Mutating a minibinder against a Weeksella FabA/FabZ dehydratase

A site that mixes greasy side chains with charges and exposed backbone poses a chemical problem: a binder must cover the nonpolar surface without stranding polar groups away from water. Here the target is the beta-hydroxyacyl-(acyl-carrier-protein) dehydratase, FabA/FabZ, from Weeksella, and the binder is a 78-residue minibinder. All structures and outcomes below are computed predictions, and none comes from an assay.

Target sequence: MAVLHKFYTVISNEEKTENSYQVLIELNKNHSIFEGHFPGNPVTPGVCMIQIIKELVEEITQQKWRLNKLSNVKFMAIINPQEHPILHISLDIQKYHNRLRVKGMTVYESVVALKLSAEFENSML

Starting binder: DKEKEKLVKKLIKLYKKANPEEKEFFPQLFGVGDIKNPEEYLKKVVKLIEDVNILKAAVKLVKDYIKKNKDKDKDKNQ

Predicted structure:
Amino acid sequence: MAVLHKFYTVISNEEKTENSYQVLIELNKNHSIFEGHFPGNPVTPGVCMIQIIKELVEEITQQKWRLNKLSNVKFMAIINPQEHPILHISLDIQKYHNRLRVKGMTVYESVVALKLSAEFENSML
Amino acid sequence: DKEKEKLVKKLIKLYKKANPEEKEFFPQLFGVGDIKNPEEYLKKVVKLIEDVNILKAAVKLVKDYIKKNKDKDKDKNQ
């Protein structure tokens, strides 16, 4: 079961090329995790964005995964769900053996907010 | 859950070490920015994350970031 299901919704998911996906999501700005921030300045946790990317990968591949390695993570802008709830997530998913290499980029409007590279391994069989 | 509890304790310790003078890596990664109870907030964020390996990776990122900033301070003394 997706733990973050109430945290966001998937608006669209388009396969651009063989291993490349463009996903559009909407964050739930009313999620309780944002109640702890000062009004008007909610901050989407980067670990939540990483979990979202994992869940998108699981939906795309129809398989459960577990994070093995996270690298080249760059937090380039804060994601404020009140100001920018609509996020464009670009995913490059390369499978080899029992592992996936994923490159992710999260963008709102023209602002690149997050870039990462992740390696996943098959979860629990 | 027990593993998450250990990671929360480690994150709180790292947060206290890193907070005042360095780039605020914690707000972007954990959302704890300018809030009254960062420890309680960290517990909430950790509970949302299903894959404990995401949390382990996040702890490593924080440790690497803190280490990088300390090396940077040494270079300033030349």

Each step mutates the parent, the best design so far, and its mutations are carried forward only if predicted binding improves. Mutated positions always belong to the binder.

Step 1 is L29W. In helix 2, L29 lies against target V47 and F75 and makes backbone hydrogen bonds to G46 and V47. In the variant, the predicted interaction is preserved. Tryptophan also reaches target I50, L70 and V73, but binder L61 loses V73, so the gain may be partly a trade.

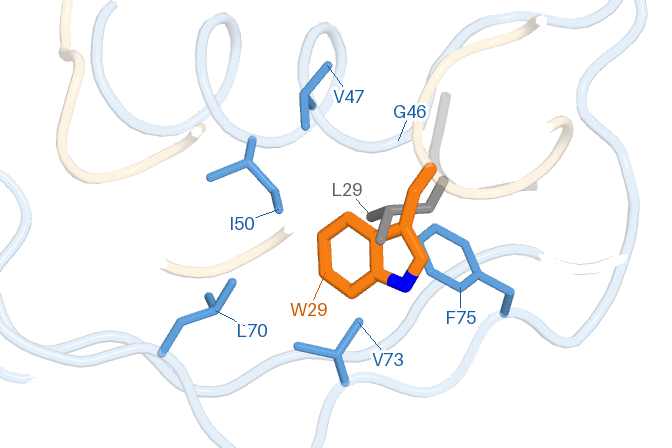
L29W near target V47, L70, V73 and F75, with the old side chain gray, the new one orange and target residues blue. In every panel, a dashed line is a polar contact in that particular model; the description keeps to bonds found in a majority of the models.

Step 2 is G31A, at a loop residue whose backbone hydrogen bonds to target H37. With alanine in place, predicted binding stays level. The methyl group meets target V43 and P45, perhaps offset by binder D34 leaving target F38.

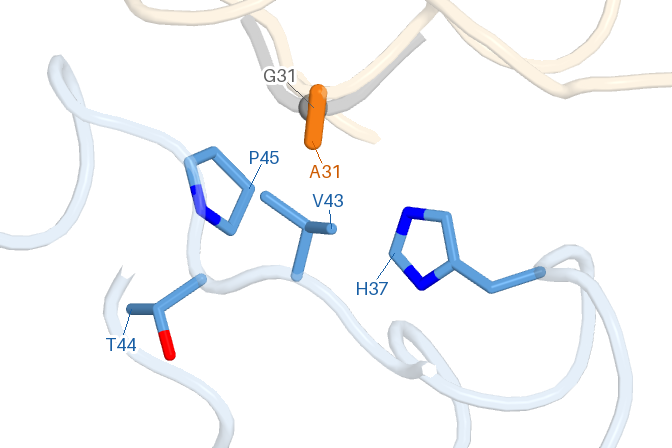
G31A beside target H37, V43 and P45.

Step 3 combines L48F, D51K and N53I. L48 touches target H31 and I33, D51 forms a salt bridge with target K54, and both D51 and N53 hydrogen bond to the target L67 backbone. The predicted outcome is a large loss. Phenylalanine widens the packing, but the bridge and both bonds vanish. Placing lysine beside the positive target K54 is a likely cause, though it is not tested alone.

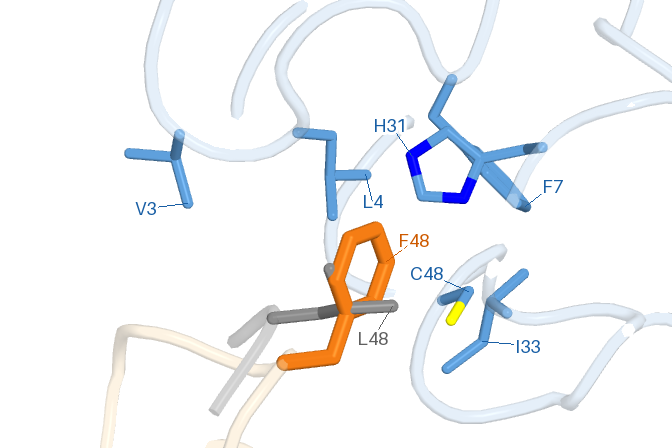
L48F among target L4, F7, H31, I33 and C48.

Step 4 combines Q28H, K44M and I54F. Q28 contacts target G46 and F75, K44 grazes target I33, and I54 nestles among target V47, I50, Q51 and L67. Predicted affinity decreases sharply. The variant cannot be placed reliably on the target, so no contacts explain the loss. Crowding at binder position 54 is one possibility.

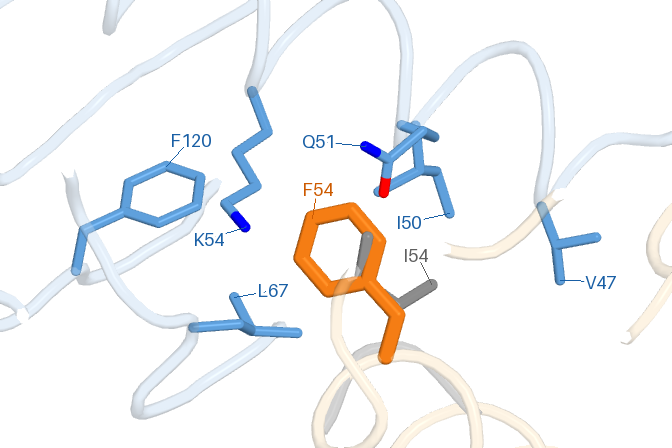
I54F among target V47, I50, Q51 and L67.

Step 5 combines G31A, D51N and A58M. G31 bonds to target H37, D51 pairs with target K54, and A58 only brushes target V47. Computed binding is much weaker. Methionine settles against target V47 and I50, while asparagine loses the salt bridge and the bonds to target Q51 and L67. Since G31A alone is neutral, suspicion falls on the missing charge, the bulk at 58, or both.

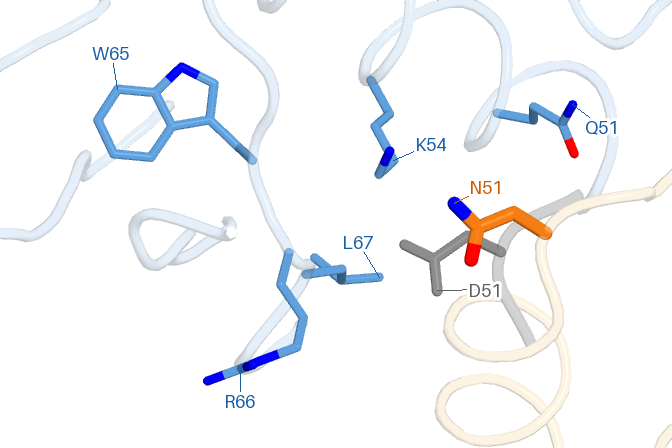
D51N near target Q51, K54, R66 and L67.

Step 6 combines Y41F, N53Y and A57R. Y41 hydrogen bonds to target H37 and the I33 backbone, N53 bonds to target L67, and A57 touches target L70. The set is expected to weaken binding. Those three hydrogen bonds disappear, and a new one from arginine to the target N68 backbone apparently fails to compensate.

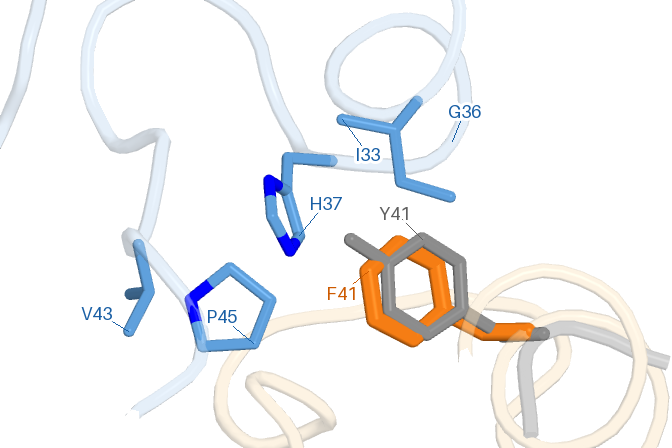
Y41F beside target I33, G36 and H37.

Step 7 is V45Y, in helix 3, where valine rests on target I33 and P45. The modelled interaction is weakened. Tyrosine keeps only I33, binder L48 leaves target H31, and binder E50 loses its bond to target Q51. The large ring probably pushes its neighbours out of position.

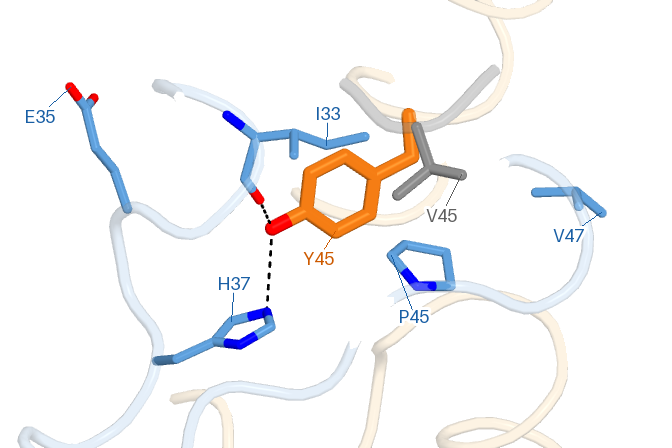
V45Y near target I33, P45 and V47.

Step 8 combines Q28L, F30L and I54R. Q28 lies on target F75, F30 on target V47, and I54 among target V47, I50, Q51 and L67. With these in place, predicted binding falls steeply, and no dependable arrangement of the complex emerges. Burying arginine in largely nonpolar surroundings is a plausible cause.

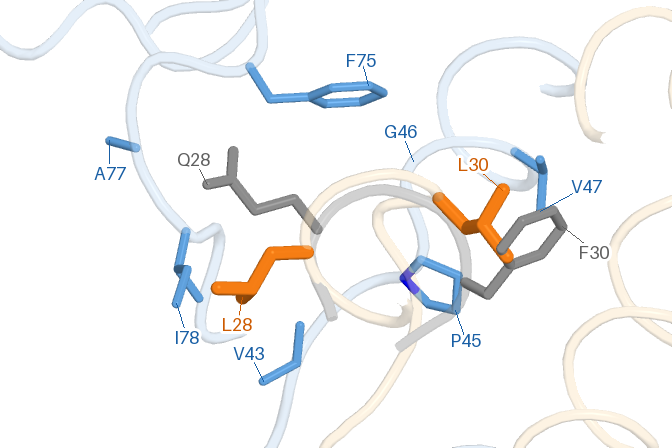
Q28L and F30L, laid onto the parent's pose, near target G46, V47 and F75.

Step 9 is Q28L alone. Q28 touches target F75 and makes a backbone hydrogen bond to target G46. The predicted outcome is no change. Leucine keeps both contacts, which suggests that the glutamine amide is dispensable and that Q28L by itself does not explain step 8.

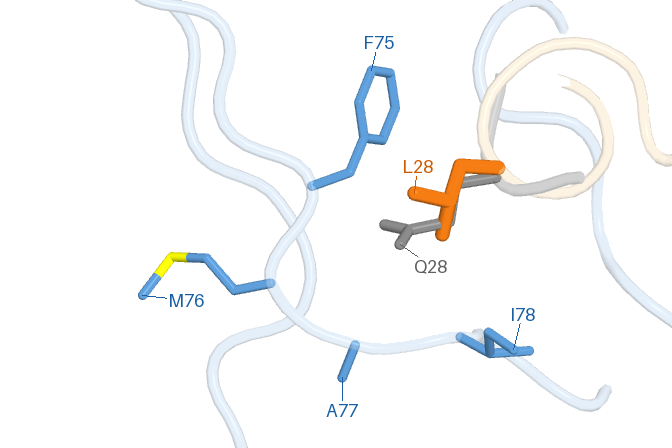
Q28L beside target F75, A77 and I78.

Step 10 combines L29Y, I35V and Y41W. L29 touches target V47 and F75, I35 touches target H37, and Y41 bonds to target I33 and H37. Predicted affinity is maintained. Position 29 stops packing against V47, and tryptophan gives up both of Y41's bonds while reaching target P45. New backbone bonds, from binder D34 to target F38 and binder K36 to target G36, may make up the difference.

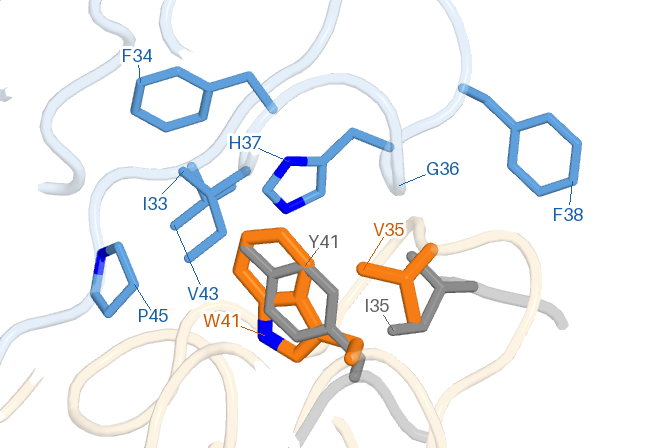
Y41W and I35V near target I33, H37, F38 and P45.

Step 11 is I49V, at a loop residue touching target V47 and C48. Computed binding is unaltered. Valine exchanges C48 for target Q51, while binder L48 picks up target F7 and C48, so the neighbour seems to cover for the lost methyl group.

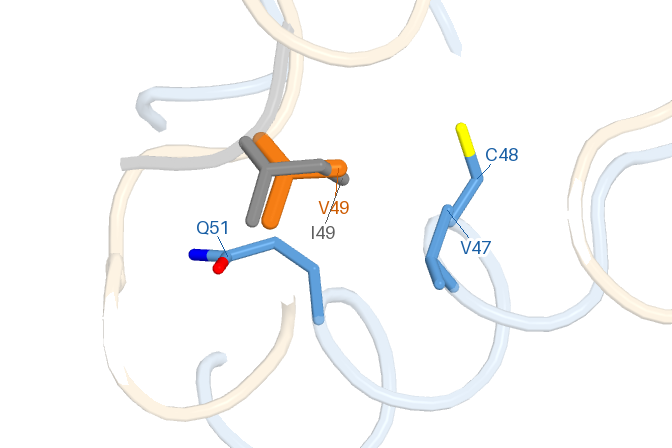
I49V beside target V47, C48 and Q51.

Step 12 is E50K. E50 bonds through its backbone to target Q51 and sits near the like charge of target E55. The mutation is expected to leave binding as is. The bond survives and the repulsion goes, though binder D51 slips off target R66. Charge at position 50 seems to matter little.

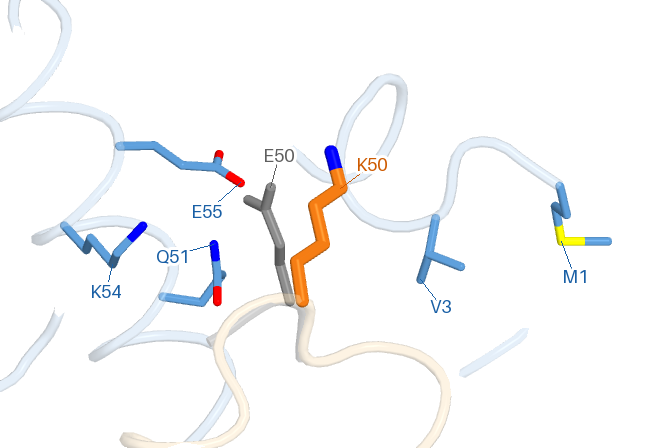
E50K near target Q51, K54 and E55.

Step 13 combines E50Q, D51E and I54M. E50 and D51 both bond through their backbones to target Q51, D51 pairs with target K54, and I54 touches target V47 and its neighbours. The predicted interaction is weakened. Glutamate retains the salt bridge, but both bonds to Q51 go and methionine loses V47. This region probably needs a precise shape as well as a charge.

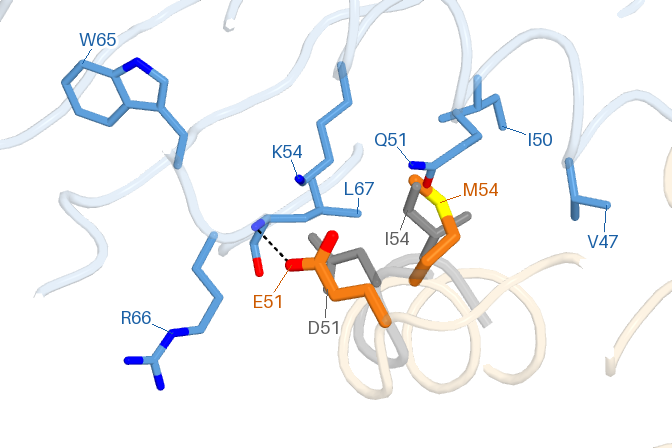
D51E and I54M among target V47, Q51, K54 and L67.

Step 14 is L48M, where leucine contacts target H31 and I33. With methionine in place, modelled binding stays level. The flexible chain adds target L4, F7 and C48, so the contacts do not explain the lack of gain.

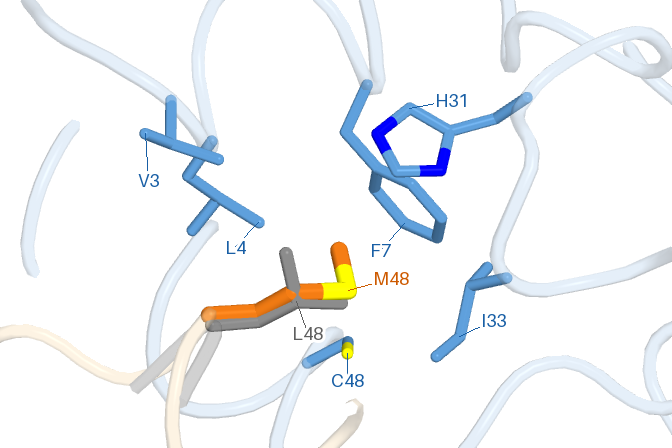
L48M among target L4, F7, H31, I33 and C48.

Step 15 is L29V. L29 presses on target V47 and F75, with backbone bonds to target G46 and V47. The predicted outcome is an improvement, and this variant becomes the parent. Valine keeps the bonds and F75 but sheds the V47 packing, while binder L48 gains target L4 and binder L61 gains target F75. A compact side chain may let the helices settle better, although larger ones are tolerated here.

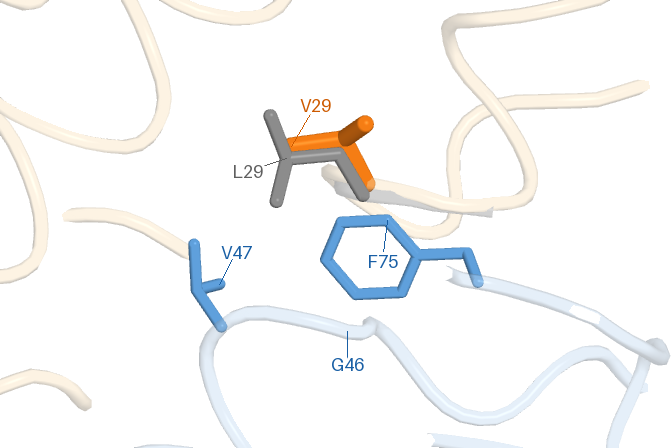
L29V beside target G46, V47 and F75.

Step 16 combines Q28R, V29L and A57L. Q28 and V29 both touch target F75, and A57 touches target L70. Predicted affinity is maintained, so the parent keeps V29. Arginine bonds to the target F75 backbone and L57 spreads along target L67 to L70, while binder D51 loses its bond to L67. The additions may offset the return to leucine at 29.

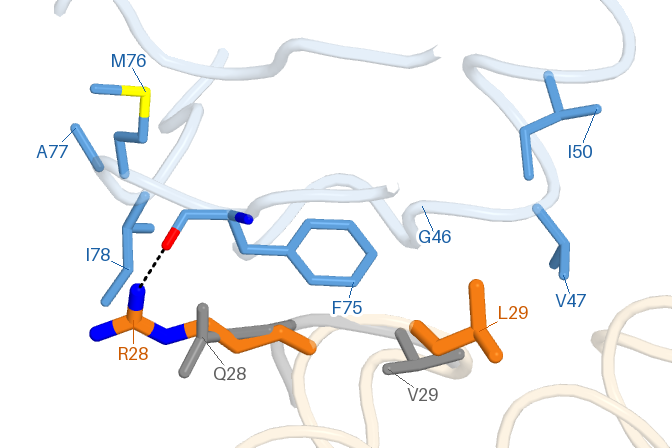
Q28R and V29L near target G46, V47 and F75.

Step 17 tries I49V on the V29 parent, where I49 still touches target V47 and C48. Computed binding is again unaltered. The contacts shift just as in step 11, suggesting that either branched side chain serves.

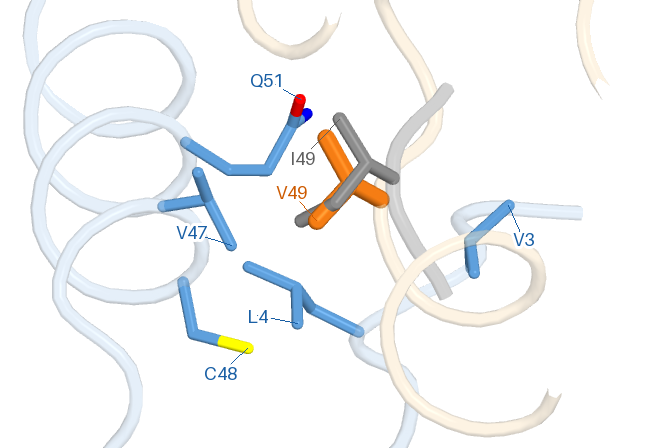
I49V near target L4, V47, C48 and Q51.

Step 18 tries V45Y on the same parent, with valine resting on target I33 and P45. It is expected to weaken binding greatly. Yet tyrosine keeps both partners, adds target V47 and C48, and hydrogen bonds to the C48 backbone. These contacts do not explain the loss, but together with step 7 the result suggests too little room for a ring.

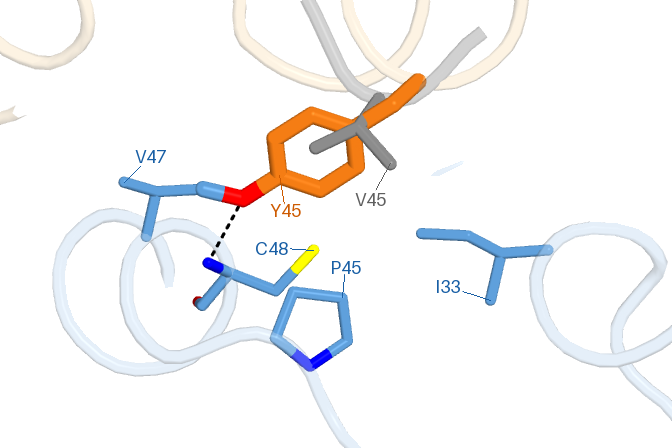
V45Y among target I33, P45, V47 and C48.

Step 19 combines Q28Y, F30L and K44M. Q28 contacts target G46 and F75, F30 touches target V47, and K44 skims target S32 and I33. The predicted interaction is strengthened, and all three are kept. Tyrosine extends to target A77 and I78, leucine holds V47, and methionine lies against I33. Broader nonpolar coverage is a likely reason, though no single mutation can take the credit. F30L and K44M also appear in steps 8 and 4, which points to position 54 as the source of those losses.

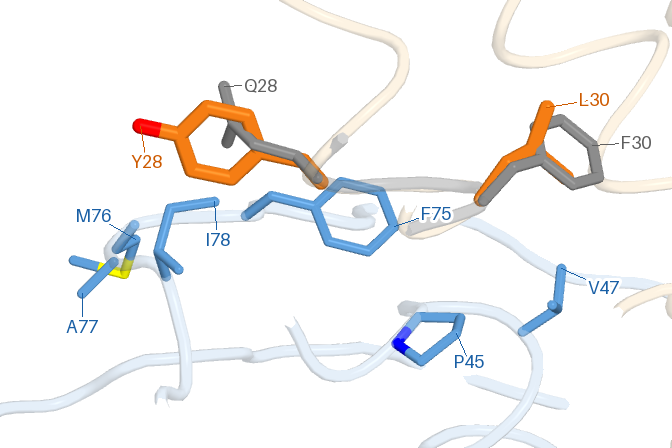
Q28Y and F30L near target V47, F75, A77 and I78.

The best design overall carries Q28Y, L29V, F30L and K44M, and is predicted to bind far better than the start, with a confidently modelled interface.

Final binder: DKEKEKLVKKLIKLYKKANPEEKEFFPYVLGVGDIKNPEEYLKMVVKLIEDVNILKAAVKLVKDYIKKNKDKDKDKNQ

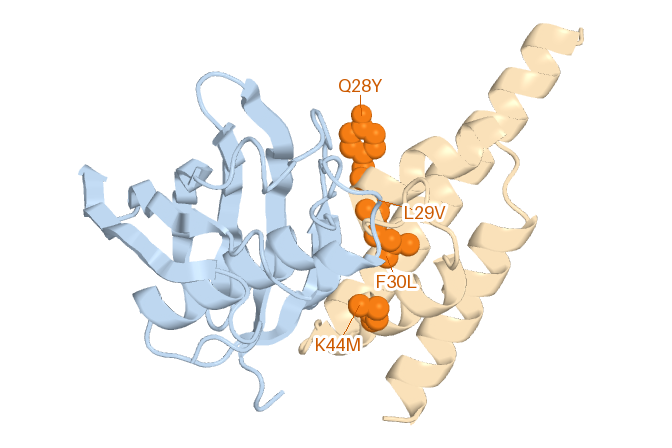
The final complex, with the target pale blue, the binder pale orange and the side chains of Y28, V29, L30 and M44 as orange spheres.

The predictions favor a binder that covers this target's nonpolar patches while keeping a polar anchor. In helix 2, binder positions 28 and 29 pair with the backbone of target G46 and V47 and, with binder F25 and L61, surround target F75. Valine is the best residue tried at 29, and tyrosine at 28 is favored in company with leucine at 30 and methionine at 44. Helix 3 covers target I33 with an aromatic residue at 41, methionine at 44, a small valine at 45, and leucine or methionine at 48.

At the anchor, the predictions favor aspartate at 51 facing target K54, asparagine at 53 bonding to the target L67 backbone, and isoleucine at 54 among target V47, I50 and L67. These positions are changed only in combinations, but every such combination fares worse. The changes to avoid are tyrosine at 45 and, probably, loss of the negative charge at 51 or an aromatic or charged residue at 54. Extra contacts alone, as with tryptophan at 29 or methionine at 48, bring no predicted gain.